The target was invertebrate-type lysozyme 3 from Caenorhabditis elegans.

Target sequence: DCLHCICMRESGCKPIGCNMDVGSLSCGYYQIKLPYYEDCGQPTKKSGETTEAAWKRCANDLSCATTCVENYYNRYKSQCAGTGQGACEVMARNHNGGPQGCKHSGTLGYWNGIKSCCGCS

Starting nanobody (VHH), numbered sequentially along the chain: ELQLVESGGGLVQAGGSLTVSCAASGDISNIYLMGWSRQAPGKERELVAEITRRGSIIYADTVKGRFTISRDNAKNTLYLQMNSLKPEDTAMYYCAAHQGYGPFSRAHWGQGTQVTVSG

Predicted structure:
Amino acid sequence: DCLHCICMRESGCKPIGCNMDVGSLSCGYYQIKLPYYEDCGQPTKKSGETTEAAWKRCANDLSCATTCVENYYNRYKSQCAGTGQGACEVMARNHNGGPQGCKHSGTLGYWNGIKSCCGCS
Amino acid sequence: ELQLVESGGGLVQAGGSLTVSCAASGDISNIYLMGWSRQAPGKERELVAEITRRGSIIYADTVKGRFTISRDNAKNTLYLQMNSLKPEDTAMYYCAAHQGYGPFSRAHWGQGTQVTVSG
Repeated sequence: DCLHCICMRESGCKPIGCNMDVGSLSCGYYQIKLPYYEDCGQPTKKSGETTEAAWKRCANDLSCATTCVENYYNRYKSQCAGTGQGACEVMARNHNGGPQGCKHSGTLGYWNGIKSCCGCS
Repeated sequence: ELQLVESGGGLVQAGGSLTVSCAASGDISNIYLMGWSRQAPGKERELVAEITRRGSIIYADTVKGRFTISRDNAKNTLYLQMNSLKPEDTAMYYCAAHQGYGPFSRAHWGQGTQVTVSG
């Protein structure tokens, strides 16, 4: 499905820890950056825990990371209204390119890879 | 277009302190993440610190407790205060910024400022 294909594209769907990705850290199954985690509602963050610790734990836990990707999609999908894009295209392009990735031609290559993986729309 | 200019590098003795800064100009809208990376000769560029729009901060383990990242939104300037400097901190220090609408390589980089720690 769409989420599985994004997971595979980002990390081979594995909890690969954190790595330097174009000037900042990306972590885990979906290669989530810290501000992405902030925007997705910080799932599983505990009282008194630093955002950094919560982010790293969540990104490397498949269930939490998947919830974060879903929350990010839901938060920003309205900015893609009127484009005619399906849910997977919006999810993939905004995951790759930020809150308005669905409007930037630079995310089309990423989307084409996801589309080829799952046949989604 | 967004421009980033680092300054404040120089030669400093081990154990000393130095502050580098990064002035952002041009299209400064929607910067959601800024940070410092460094590159020593013959080595890969590594993250030093980053700060989000909401103020969350990450430090590399090698600099925790010695370096402080901060920013002044009124001046559009990012700072890195470096204390207890060691020779292994010698590197070109680069500022990076990520915009909400940015291209998909998605960091804008400055040209760097050299920090050299002697002794």

All structures and binding effects described here were predicted by computation, and none was measured experimentally.

In step 1, the binder mutations p.Arg54Tyr and p.Ser56Phe ranked far lower than the starting design, which served as the baseline. Both original CDR2 residues had hydrogen-bonded to target Glu38, and Arg54 had formed a salt bridge with target Asp39. The mutant could not be placed reliably on the target. Aromatic rings may have crowded this acidic stretch of helix.

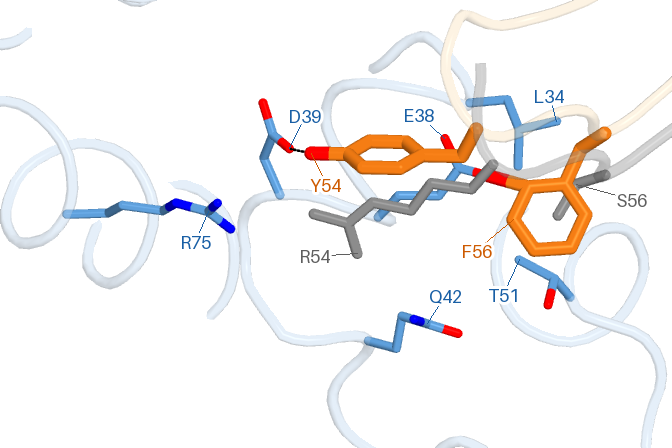
Binder p.Arg54Tyr and p.Ser56Phe, with old side chains in gray, new ones in orange and target residues including Leu34, Glu38 and Asp39 in blue. These views use one predicted model apiece and draw its polar contacts as dashes; only those that persist from model to model count as bonds in the text.

Step 2 combined p.His98Leu, p.Gly100Ser and p.Arg106Thr in CDR3, and predicted affinity was lower. Binder His98 had hydrogen-bonded to the backbone of target Val22 and rested against target Ser24, whereas leucine only packed against Val22. Binder Ser100 gained a hydrogen bond to the target Gly97 backbone, and position 106 stayed peripheral. The losses around target Ser24 may have outweighed that gain.

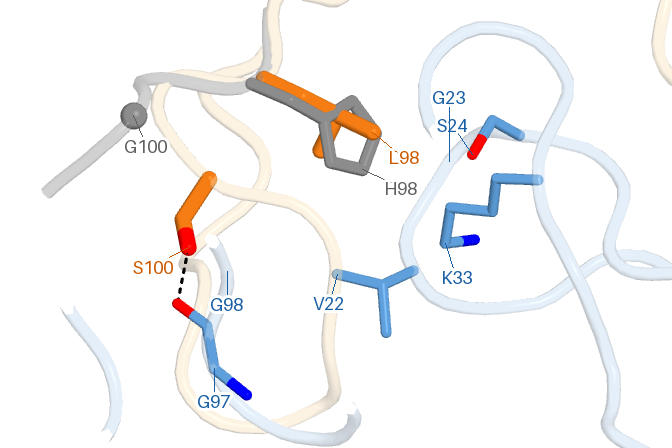
Binder p.His98Leu and p.Gly100Ser with target Val22, Ser24 and Gly97.

With p.Ser56Lys and p.Arg106Lys, step 3 ranked far lower. No dependable binding mode emerged. Binder Arg106 had only grazed target Val22, so the likelier cause was replacing the small Ser56, which sat against target Leu34 and hydrogen-bonded to Glu38. A positive charge beside that glutamate was apparently no substitute.

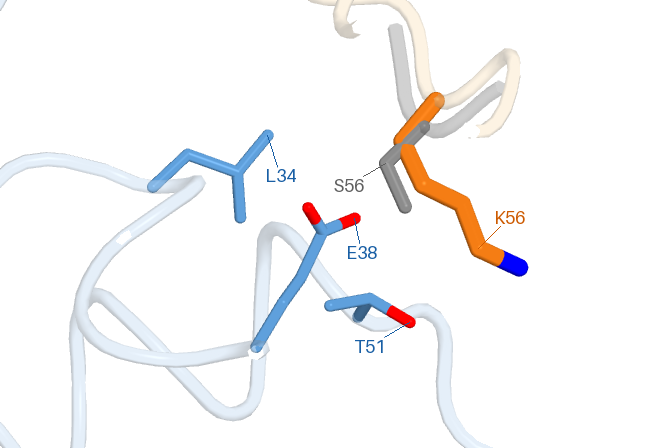
Binder p.Ser56Lys with target Leu34, Glu38 and Thr51.

Step 4 introduced p.Thr52Tyr, p.Ser56Tyr and p.Ile57Tyr into CDR2 and gave far lower predicted affinity. Binder Thr52 and Ser56 had fitted against target Leu34 while hydrogen-bonding to Glu38, and binder Ile57 had scarcely reached the target. The mutant's placement was uncertain, as with every larger residue tried at position 56, suggesting limited room there.

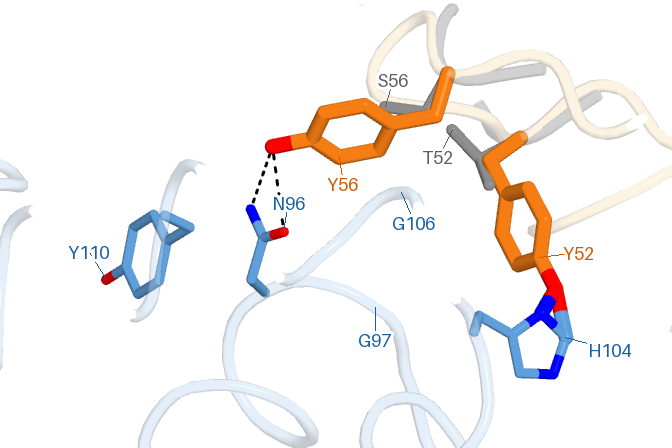
Binder p.Thr52Tyr and p.Ser56Tyr with target Asn96, His104 and Tyr110, the old binder overlaid on the new pose.

The step 5 design, carrying p.Glu50Leu, p.Thr52Met and p.Ile58Asn, ranked far lower. These CDR2 mutations removed the side chains that had hydrogen-bonded to the target Leu25 backbone and to Glu38. They also put a polar amide where binder Ile58 had covered target Leu25, Leu34, Glu52 and Trp55. No reliable complex was obtained, and the effects could not be separated.

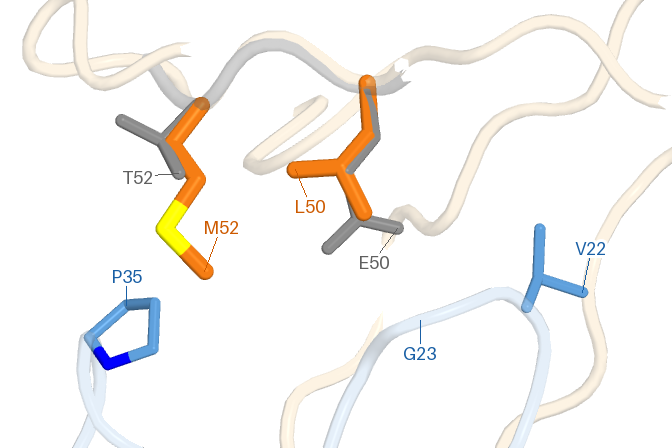
Binder p.Glu50Leu and p.Thr52Met with target Val22, Gly23 and Pro35, the old binder overlaid on the new pose.

In step 6, p.Arg54Ser and p.Ser105Asn lowered predicted affinity. Binder Ser54 hydrogen-bonded to target Glu38 but lacked the arginine's salt bridge to Asp39. In CDR3, Asn105 reached further than the serine had, hydrogen-bonding to target Asp21 and touching Lys33. With other contacts also gained, the interface did not clearly explain the decline.

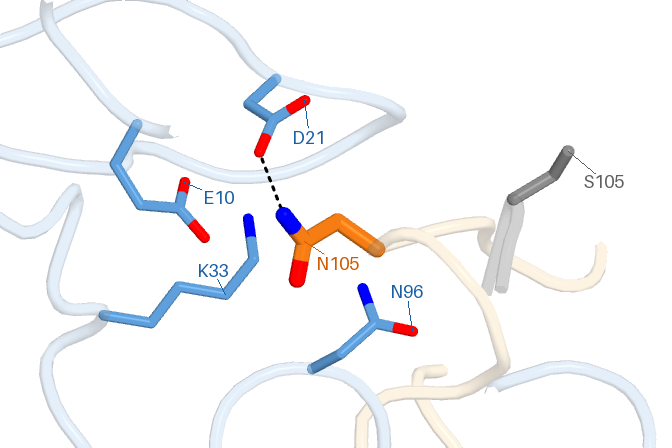
Binder p.Ser105Asn with target Asp21 and Lys33, the old binder overlaid on the new pose.

Step 7 paired p.Ile58Val with p.Tyr101Ser and ranked higher, becoming the baseline. In CDR3, Tyr101 had leaned on target Gln100, whereas serine lay against target Pro35 and hydrogen-bonded to Tyr72. Binder Pro103 also gained contact with target Tyr36 and His95, suggesting that the smaller residue let the loop settle against the helices. In CDR2, Val58 kept target Glu52 and Trp55 but gave up Leu25 and Leu34. Neither mutation was tested alone.

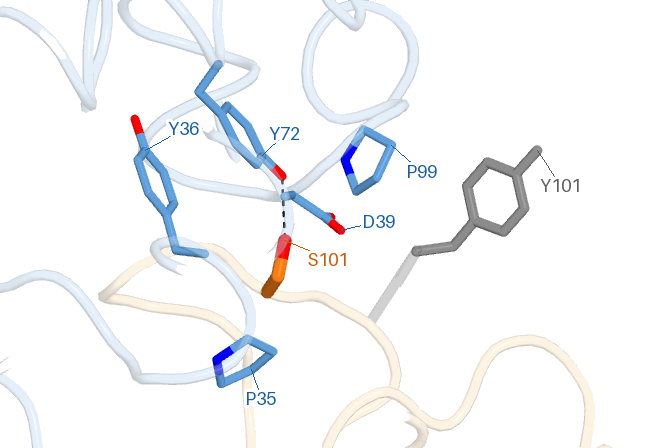
Binder p.Tyr101Ser with target Pro35, Asp39 and Tyr72, the old binder overlaid on the new pose.

After p.His98Phe and p.Pro103Arg in step 8, predicted affinity was slightly higher, and both were retained. Binder Phe98 traded the histidine's hydrogen bonds for packing across target Val22, Gly23 and Ser24. Where proline had offered only packing, binder Arg103 formed salt bridges with target Glu10 and Asp21 and a backbone hydrogen bond with His95. A cation plausibly suited this acidic site, although the lost hydrogen bonds may have offset some benefit.

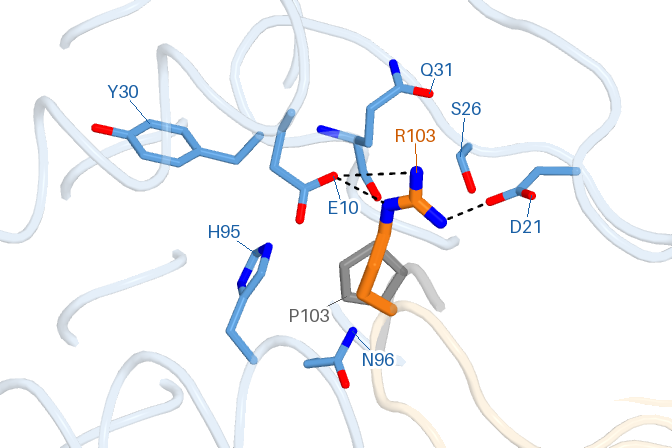
Binder p.Pro103Arg with target Glu10, Asp21, Gln31 and His95.

Step 9, comprising p.Arg54Leu, p.Phe98Tyr and p.Ser101Thr, ranked lower than the new baseline. Binder Leu54 still touched target Glu38 but lost the arginine's polar interactions, while binder Tyr98 added hydrogen bonds to the target backbone from Val22 to Ser24. Binder Thr101 packed more widely than serine and kept the hydrogen bond to target Tyr72, but lost the one Ser101 now made to target Asp39. Withdrawing both positions 54 and 101 from that aspartate may have been the cost.

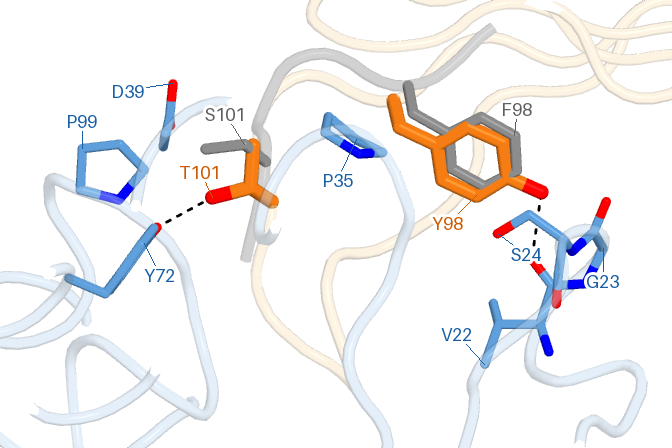
Binder p.Ser101Thr and p.Phe98Tyr with target Val22, Ser24, Asp39 and Tyr72.

For p.Val58Trp and p.Ser101Trp in step 10, predicted affinity was far lower. Binder Trp58 added contact with target Leu25 and a hydrogen bond to Glu52, but binder Trp101 left the serine's site for target Gly98 and Pro99. The nanobody shifted, and its Arg103 lost the salt bridge to target Glu10. The indole was probably too large for the space beside target Asp39 and Tyr72.

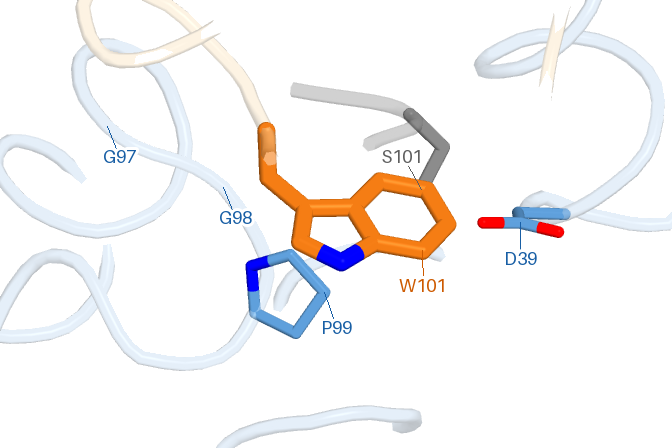
Binder p.Ser101Trp with target Asp39, Gly98 and Pro99, the old binder overlaid on the new pose.

In step 11, p.Gly102Thr and p.Phe104Thr left predicted affinity essentially unchanged and were not kept. Binder Thr102 packed against target Tyr36, His95, Asn96 and Gly98, which glycine had only brushed. Binder Thr104, like phenylalanine, hydrogen-bonded to the target Asn96 backbone. The added packing may have been balanced by losses elsewhere, including the bond from binder Ser101 to target Asp39.

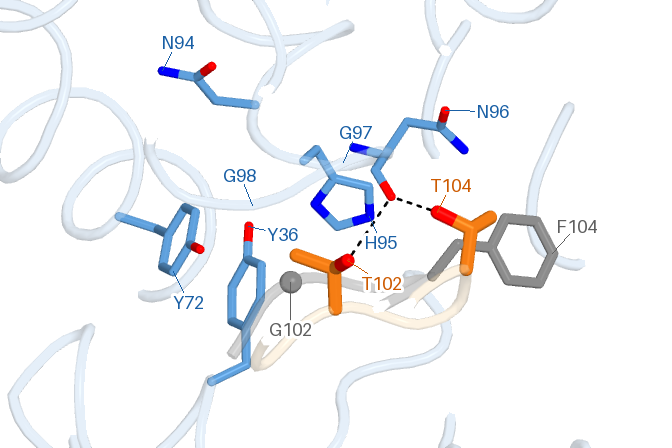
Binder p.Gly102Thr and p.Phe104Thr with target Tyr36, His95 and Asn96.

Step 12 tested p.Arg54His and p.Phe98Thr, and predicted affinity was probably lower. Binder His54 retained only packing against target Glu38, although neighboring binder Arg53 took up a salt bridge with target Asp39. Binder Thr98 made no consistent contact, so any decline may have reflected uncovering target Val22 to Ser24.

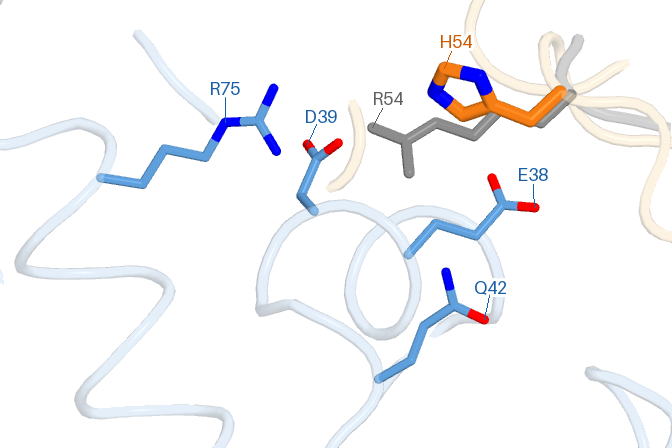
Binder p.Arg54His with target Glu38, Asp39 and Arg75.

The step 13 combination of p.Arg54Leu, p.Phe104Tyr and p.Ser105Pro ranked higher and became the baseline. Binder Tyr104 kept the backbone hydrogen bond to target Asn96 and reached Val22. Binder Pro105 met target Lys33, where serine had made no lasting contact, and may have stiffened CDR3. Binder Leu54 gave up the salt bridge to target Asp39 but removed a positive charge near target Arg75. Unlike in step 9, binder Ser101 still engaged the aspartate, which perhaps made leucine acceptable.

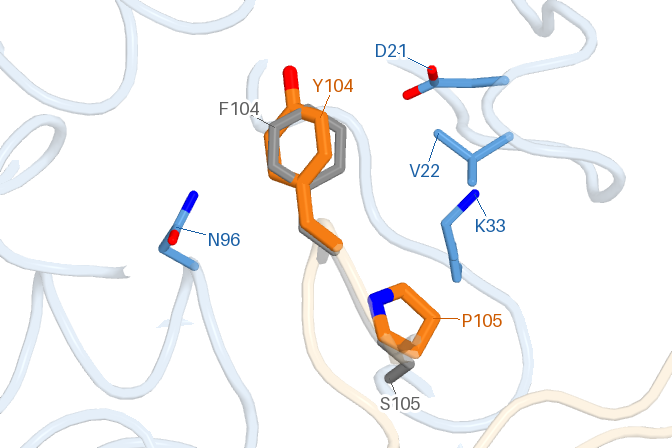
Binder p.Phe104Tyr and p.Ser105Pro with target Val22, Lys33 and Asn96.

Step 14 applied p.Leu33Asn, p.Ser101Leu and p.Gly102Val, and the design ranked far lower. In CDR1, Asn33 preserved the leucine's contact with target Pro35. Binder Leu101, lacking a hydroxyl, lost target Asp39 and Tyr72 and lay against Tyr36 and His95 to Gly98, while binder Val102 met target Val22 and Lys33. The larger nonpolar residues appeared to rearrange CDR3, whose Phe98 and Arg103 also lost some packing.

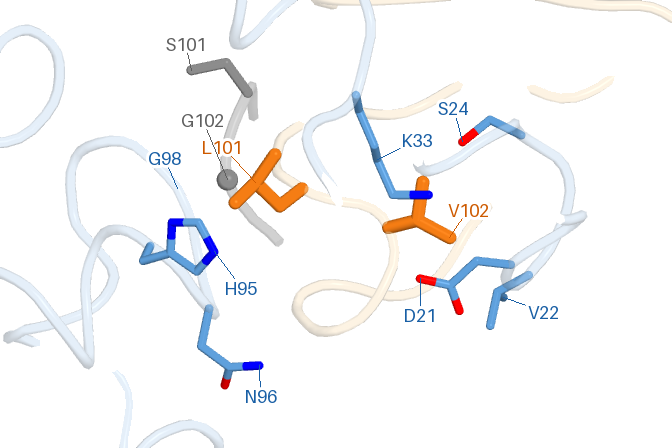
Binder p.Ser101Leu and p.Gly102Val with target Val22, Lys33, His95 and Asn96, the old binder overlaid on the new pose.

In step 15, p.Gly102Ile and p.Tyr104Ser made predicted affinity far lower. Binder Ile102 pressed against target Lys33, Tyr36 and Tyr72, which glycine had merely skimmed, and binder Ser101 lost contact with target Pro35. Binder Ser104 lost the tyrosine's packing against target Val22 and its backbone bond to Asn96. Either crowding or the lost anchor could have been responsible.

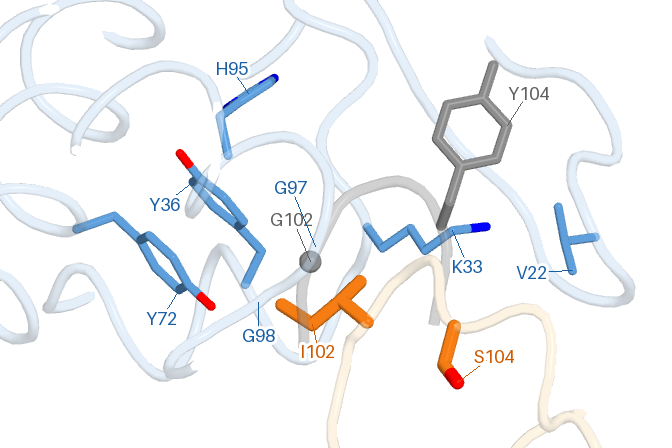
Binder p.Gly102Ile and p.Tyr104Ser with target Val22, Lys33, Tyr36 and Tyr72.

Step 16 joined the reversion p.Leu54Arg to p.Ser101Glu and ranked far lower. Binder Arg54 recovered its salt bridge with target Asp39, along with its proximity to target Arg75. Binder Glu101 kept the hydrogen bond to target Tyr72 but placed a carboxylate beside Asp39, where serine had formed a hydrogen bond. Repulsion between these acids was a plausible cause.

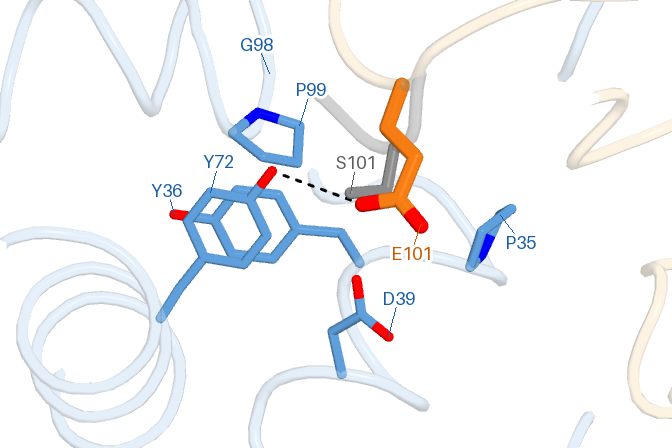
Binder p.Ser101Glu with target Pro35, Asp39 and Tyr72.

The best design overall came from step 13 and carried p.Arg54Leu, p.Ile58Val, p.His98Phe, p.Tyr101Ser, p.Pro103Arg, p.Phe104Tyr and p.Ser105Pro. It ranked far higher than the starting nanobody, and its interface was predicted with confidence.

Final sequence: ELQLVESGGGLVQAGGSLTVSCAASGDISNIYLMGWSRQAPGKERELVAEITRLGSIVYADTVKGRFTISRDNAKNTLYLQMNSLKPEDTAMYYCAAFQGSGRYPRAHWGQGTQVTVSG

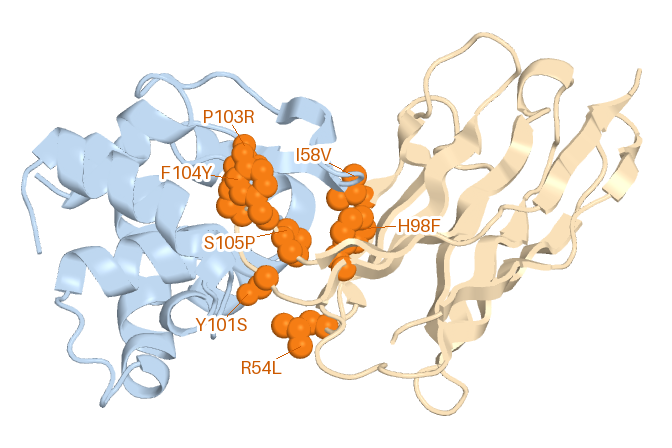
The whole final complex, with the target in pale blue, the binder in pale orange and side chains that differ from the start as orange spheres.

The predictions favored a binder that met the target's Leu34 to Asp39 stretch with small hydroxyl side chains: Thr52 and Ser56 for target Glu38, and Ser101 for target Asp39 and Tyr72. Elsewhere in CDR3, they favored arginine at 103 between target Glu10 and Asp21, an aromatic ring at 98 over target Gly23 and Ser24, and backbone pairing of 103 and 104 with target His95 and Asn96. Binder Tyr104 and Pro105 added packing against target Val22 and Lys33. Supporting contacts came from binder Tyr32 and Leu33 on target Pro35, binder Leu54 and Val58 on target Glu38 and Glu52, and framework Leu47 and Trp109 on the target's Met20 to Leu25 segment.

Because mutations were always combined, these preferences remained inferences. The predictions disfavored designs with large residues at binder positions 52 and 56, bulky or acidic residues at 101, or valine or isoleucine at 102, where glycine and threonine were accommodated. Extra contacts brought no predicted gain when they came at the expense of the hydrogen bond between binder Ser101 and target Asp39.